Nanobody design against a Novosphingobium thioesterase superfamily protein

Our starting design is a nanobody that sits against several strands and an adjoining loop of a thioesterase superfamily protein from Novosphingobium. All complexes here are modeled, and every binding outcome is a prediction drawn from those models, not a measurement.

Target: MTFRTTGQIRSAHIDDTGIVFYPRYFEMLNAAVEDWFARGLGASFNSMHLDRGIGVPTVQLSAELEAPSTLGEELTILLTPGRIGRSSCCYDAVFTARGLVRLRATGTLVCMNLETRKSEPWPEDIRERMTQYLVPIV

Starting nanobody: QVQLQESGGGLVQAGGSLRLSCAASGSPLSLYVSGWYRQAPGKEREFVAAIIDDESIEYADSVKGRFTISRDNAKNTVYLQMNSLKPEDTAVYYCAVSHLYRPNGDYWGQGTQVTVSS

Residues are numbered sequentially along each chain, not by an antibody scheme. The binder's Val33, Tyr37, Phe47 and Glu58 meet the target loop at Arg98 and Gly99. In CDR2, Ile52 rests on target Thr76 and Leu78, while Asp53 and Ser56 engage target Arg4. CDR3 hydrogen-bonds to target Val101 and Arg104. Each trial makes replacements in the template, the best design so far.

1. We replace Ile52 to Ser, Glu58 to Thr and Pro103 to Tyr. Ile52 lies on target Thr76 and Leu78, Glu58 forms a salt bridge with target Arg98, and Pro103 grazes target Glu66 and Arg104. Predicted affinity falls sharply, and the model cannot place the binder reliably. Losing both a hydrophobic contact and a charge pair may explain this, but the replacements cannot be judged separately.

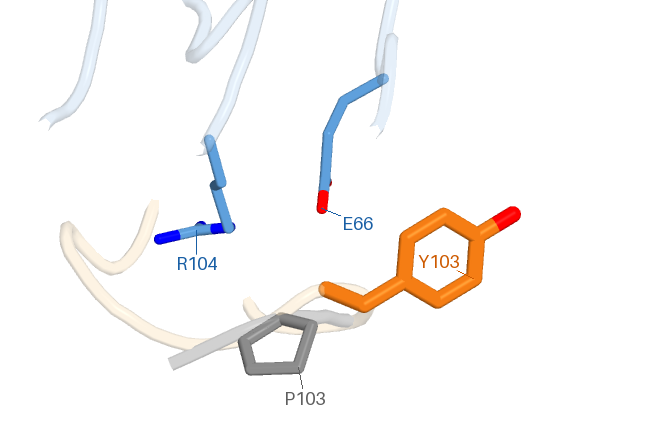
Pro103 to Tyr, laid onto the earlier pose near target Glu66 and Arg104, with the old side chain gray, the new one orange and target residues blue. These views use one predicted model apiece and draw its polar contacts as dashes; the text goes by what most predictions agree on, which may be fewer bonds.

2. Next is Val33 to Leu in CDR1, where valine sits against target Gly99. The variant underperforms in silico. Leucine reaches target Thr96 and Leu100 as well, but the binder's Tyr37 loses its hydrogen bond to the backbone of target Arg98. The extra bulk probably shifts the fit around this loop.

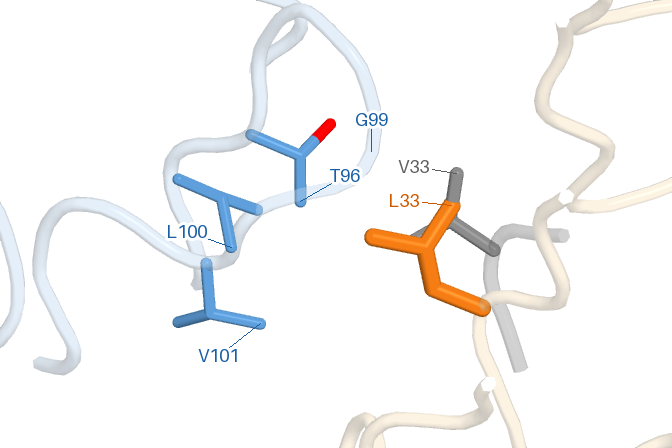
Val33 to Leu, with target Thr96, Gly99, Leu100 and Val101.

3. In CDR3 we try His99 to Asn and Asp106 to Leu. His99 bonds through its backbone to target Arg104, and Asp106 only brushes target Leu100. The predicted effect is positive, and this becomes the template. Asn99 keeps the backbone bond, while Leu106 settles against target Leu100. A hydrocarbon side chain plausibly suits that neighbor better than a carboxylate, though neither replacement is tested alone.

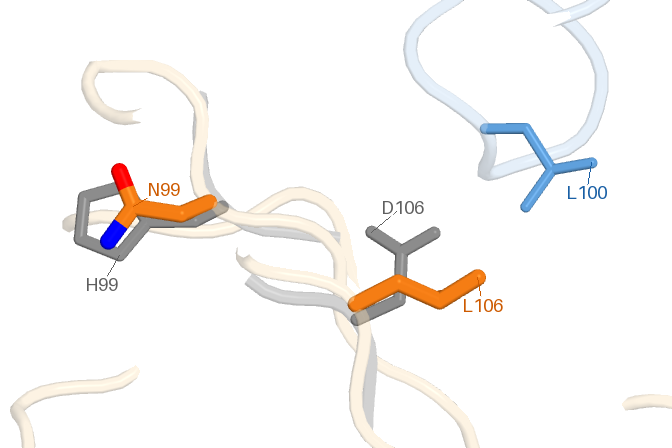
His99 to Asn and Asp106 to Leu, with target Leu100.

4. Now come Asn99 to Asp and Tyr101 to Arg. Asn99 makes that same backbone bond, and Tyr101 lightly touches target Thr2, Thr80 and Arg104. The calculation disfavors the pair. The bond survives, and Arg101 only skims target Arg104 and Ile137. Repulsion between the arginines is possible, but the contacts offer no clear explanation.

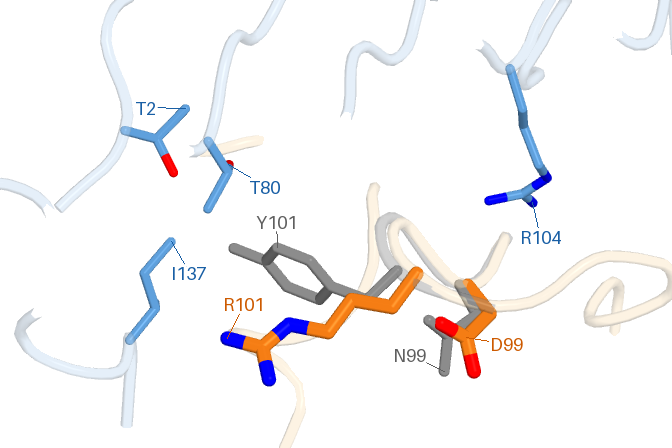
Asn99 to Asp and Tyr101 to Arg, with target Thr2, Thr80, Arg104 and Ile137.

5. We make Ser98 to Gln in CDR3. In the current template, this serine has only faint contact with target Gly99, Leu100 and Val101. Predicted affinity rises, and we carry the replacement forward. Glutamine lies against target Val101 and hydrogen-bonds to its backbone, so a polar side chain with more reach than serine seems to suit this spot.

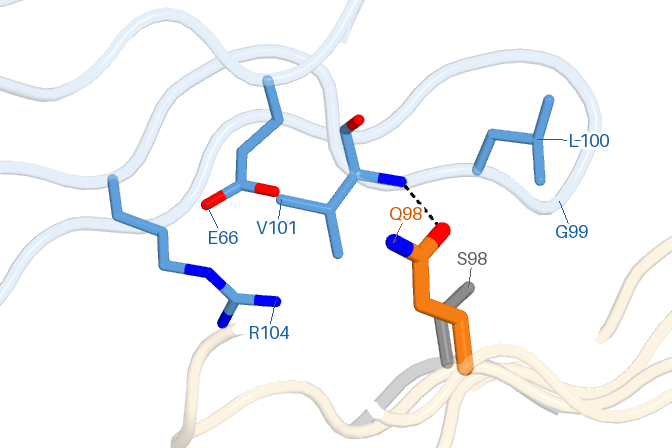
Ser98 to Gln, with target Gly99, Leu100, Val101 and Arg104.

6. Ser56 to Val alters a CDR2 residue that hydrogen-bonds to target Arg4. The result is inferior by the score. Valine touches the arginine but has no hydroxyl to accept a hydrogen bond, which is the likely cost.

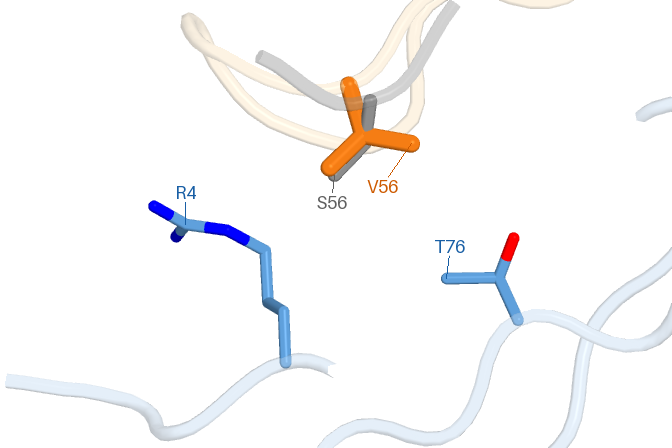
Ser56 to Val, with target Arg4 and Thr76.

7. We pair Leu31 to Asp with Ile52 to Leu. Leu31, in CDR1, has no lasting target contact, while Ile52 now covers target Thr76, Leu78 and Thr96. The predicted effect is strongly negative. No dependable pose emerges, so there are no contacts to explain why.

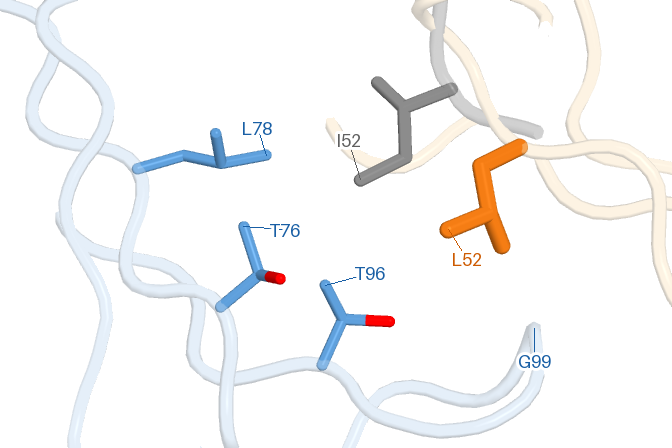
Ile52 to Leu, with target Thr76, Leu78, Thr96 and Gly99.

8. Here Ile52 to Leu is made alone, at the same patch of target Thr76, Leu78 and Thr96. It underperforms in silico. Leucine hardly meets the surface. The binder's Asp54 gains a salt bridge to target Arg4, but Ser56 loses its bond there, and binder Leu100 leaves target Leu78. Isoleucine's branching near the backbone apparently fits better. The steeper fall in trial 7 suggests that Asp31 adds a penalty of its own.

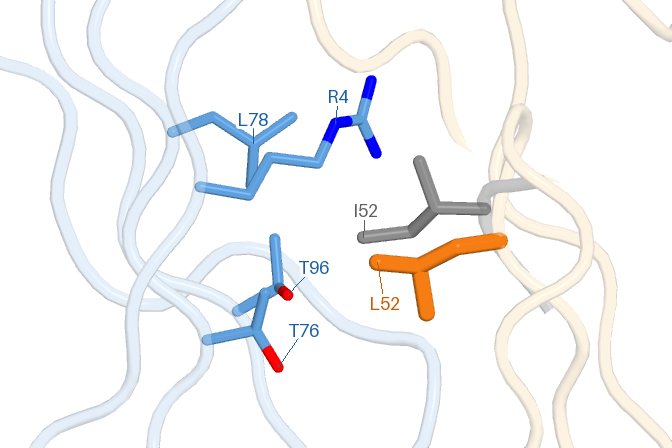
Ile52 to Leu, with target Arg4, Thr76, Leu78 and Thr96.

9. Asp53 to Arg reverses the charge of a residue that forms a salt bridge with target Arg4. Predicted affinity falls. The new arginine hydrogen-bonds to target Thr2, which seems a poor exchange for the charge pair.

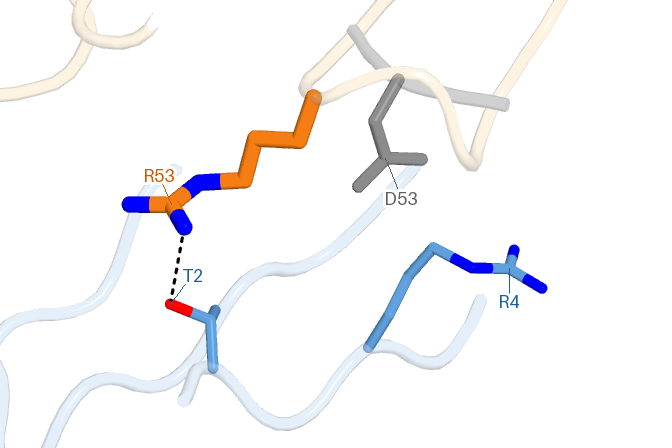
Asp53 to Arg, with target Thr2 and Arg4.

10. We combine Glu55 to Gly with Ser56 to Val. Glu55 lies at the fringe of target Arg4, and Ser56 hydrogen-bonds to it. The calculation strongly disfavors this variant. Gly55 makes no steady contact, and Val56 rests on target Arg4 and Thr76 without the bond. The loss exceeds that from Val56 alone, perhaps because glycine removes a nearby negative charge or loosens the loop.

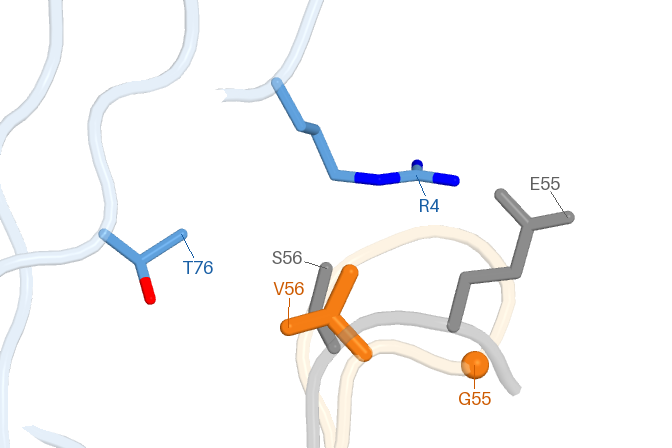
Glu55 to Gly and Ser56 to Val, with target Arg4 and Thr76.

11. Ser34 to Ala changes a CDR1 residue with no consistent target contact. Predicted affinity is essentially unchanged, and the template stays. Alanine also remains clear of the target, which probably accounts for the indifference.

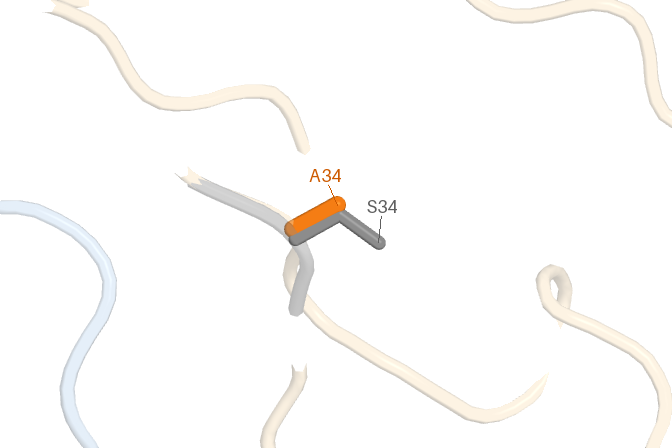
Ser34 to Ala, with no target residue close enough to draw.

12. In CDR3 we try Leu100 to Ala and Pro103 to Gln. Binder Leu100 sits on target Leu78 and bonds through its backbone to target Arg104, while Pro103 grazes target Glu66 and Arg104. The variant is far inferior by the score and has no trustworthy pose. Lost hydrophobic contact, a floppier loop, or both could be responsible.

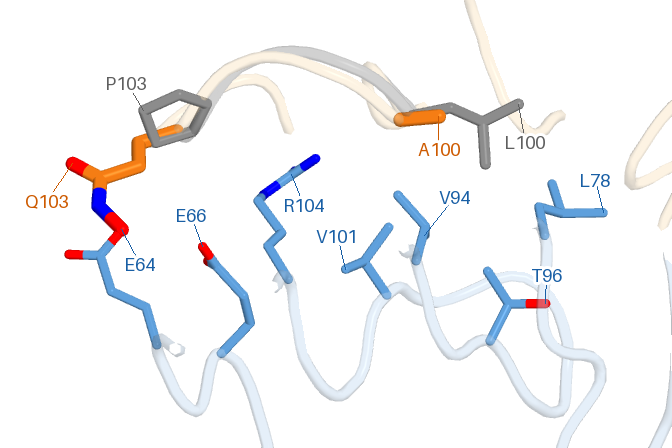
Leu100 to Ala and Pro103 to Gln, with target Glu66, Leu78, Val94 and Arg104.

13. The replacements are Leu31 to Ser, Leu100 to Ala and Arg102 to Leu. Leu31 lies off the interface, binder Leu100 covers target Leu78, and both Leu100 and Arg102 make backbone bonds to target Arg104. Predicted affinity falls steeply. Leu102 keeps its bond, but Ala100 touches target Val94 in place of its former partners, and Ile52 loses target Thr76. Shrinking position 100 is a plausible cause, though it is not isolated.

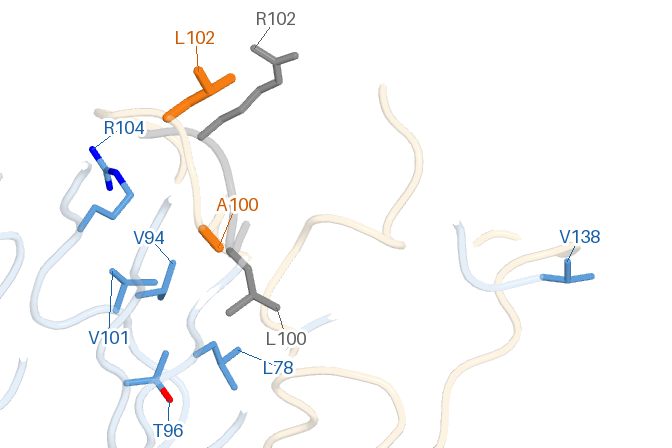
Leu100 to Ala and Arg102 to Leu, with target Leu78, Val94 and Arg104.

14. We try Leu31 to Val, Ile52 to Tyr and Leu100 to Phe. Leu31 has no steady partner, whereas the binder's Ile52 and Leu100 share target Leu78. The design badly underperforms in silico, and its placement is uncertain. Two aromatic rings may overcrowd that patch.

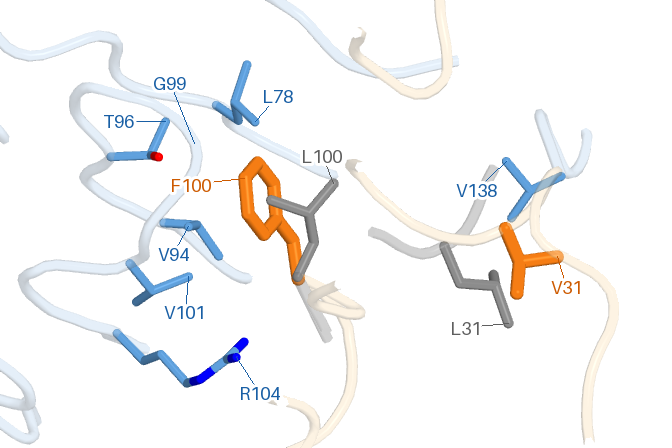
Leu100 to Phe and Leu31 to Val, with target Leu78, Val94, Thr96 and Arg104.

15. Now we make Ala50 to Ser, Gln98 to Asp and Arg102 to Val. Ala50, in CDR2, brushes target Arg98 and Gly99, Gln98 bonds to target Val101, and Arg102 makes a backbone bond to target Arg104. The calculation favors this set, which becomes the template. Ser50 hydrogen-bonds to the backbone of target Gly99. Asp98 retains the Val101 contacts and adds a salt bridge to target Arg104. Val102 keeps its backbone bond, although binder Leu100 loses its own. The new polar contacts and better charge matching may all contribute.

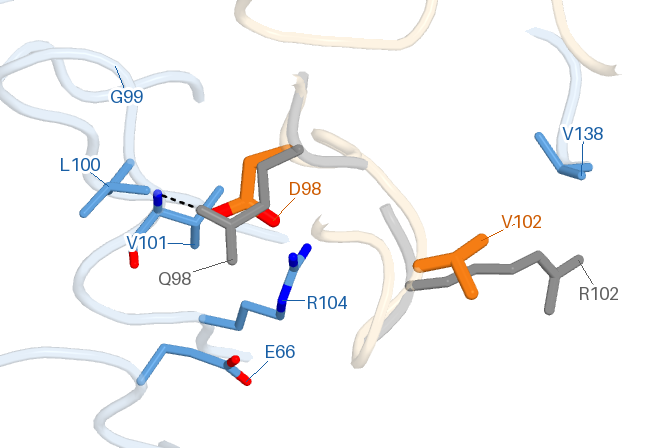
Gln98 to Asp and Arg102 to Val, with target Glu66, Val101 and Arg104.

16. We make Ser50 to Ala and Glu55 to Val. Ser50 bonds to target Gly99, and Glu55 just reaches target Arg4. The predicted effect is negative. Ala50 cannot make the bond, Val55 has no steady contact, and Asp98 loses its salt bridge. Ile52 regains target Leu78 and binder Leu100 recovers its backbone bond, apparently without compensating. This fits a useful role for Ser50, but the second replacement prevents a firm assignment.

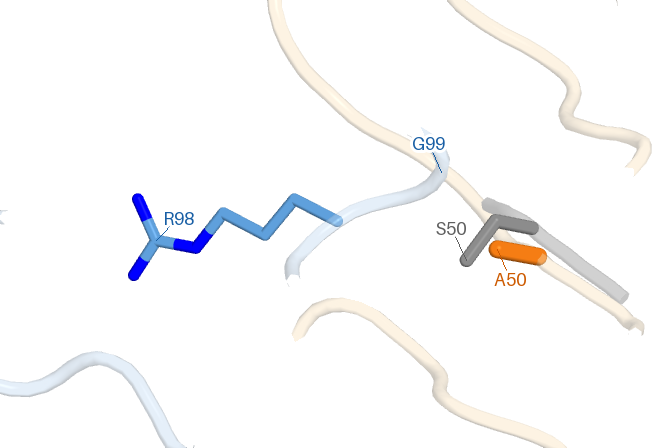
Ser50 to Ala, with target Arg98 and Gly99.

The best design is therefore that of trial 15. It carries Ala50 to Ser, Ser98 to Asp, His99 to Asn, Arg102 to Val and Asp106 to Leu. It has a confidently modeled interface and is far superior to the start by the score.

Final nanobody: QVQLQESGGGLVQAGGSLRLSCAASGSPLSLYVSGWYRQAPGKEREFVASIIDDESIEYADSVKGRFTISRDNAKNTVYLQMNSLKPEDTAVYYCAVDNLYVPNGLYWGQGTQVTVSS

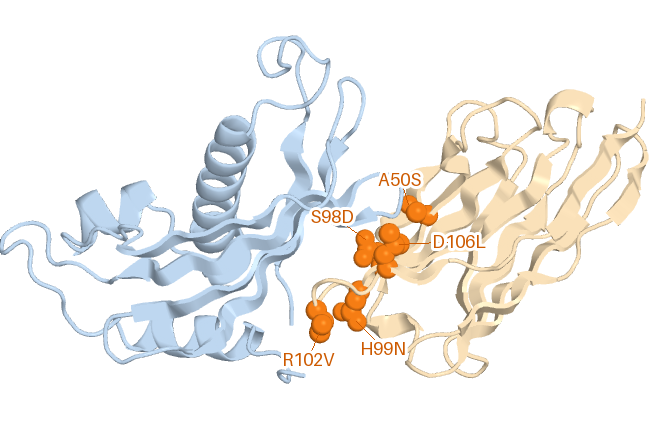
The final complex, with the target pale blue, the binder pale orange and side chains that differ from the start as orange spheres.

So what does this target want? Around its Arg98 and Gly99 loop, the predictions favor a compact Val33 and hydrogen bonds to the target backbone from Tyr37, Ser50 and Glu58, with Phe47 resting alongside. At target Arg4, they favor the acidic Asp53 and the hydroxyl of Ser56. At target Val101 and Arg104, they favor a polar side chain longer than serine at binder position 98, with aspartate also supplying a charge pair. Binder positions 99 and 102 bond through their backbones, which several side chains allow.

The favored designs also cover hydrophobic spots with aliphatic side chains: binder Leu100 on target Leu78, and binder Leu106 on target Leu100. Isoleucine is preferred to leucine at binder position 52, although it is not among the final model's main contacts. The predictions argue against extra bulk at binder position 33 and against removing polar partners of target Arg4. Less certainly, since these changes come only in combinations, they argue against resizing positions 52 and 100 or replacing Glu55 or Pro103.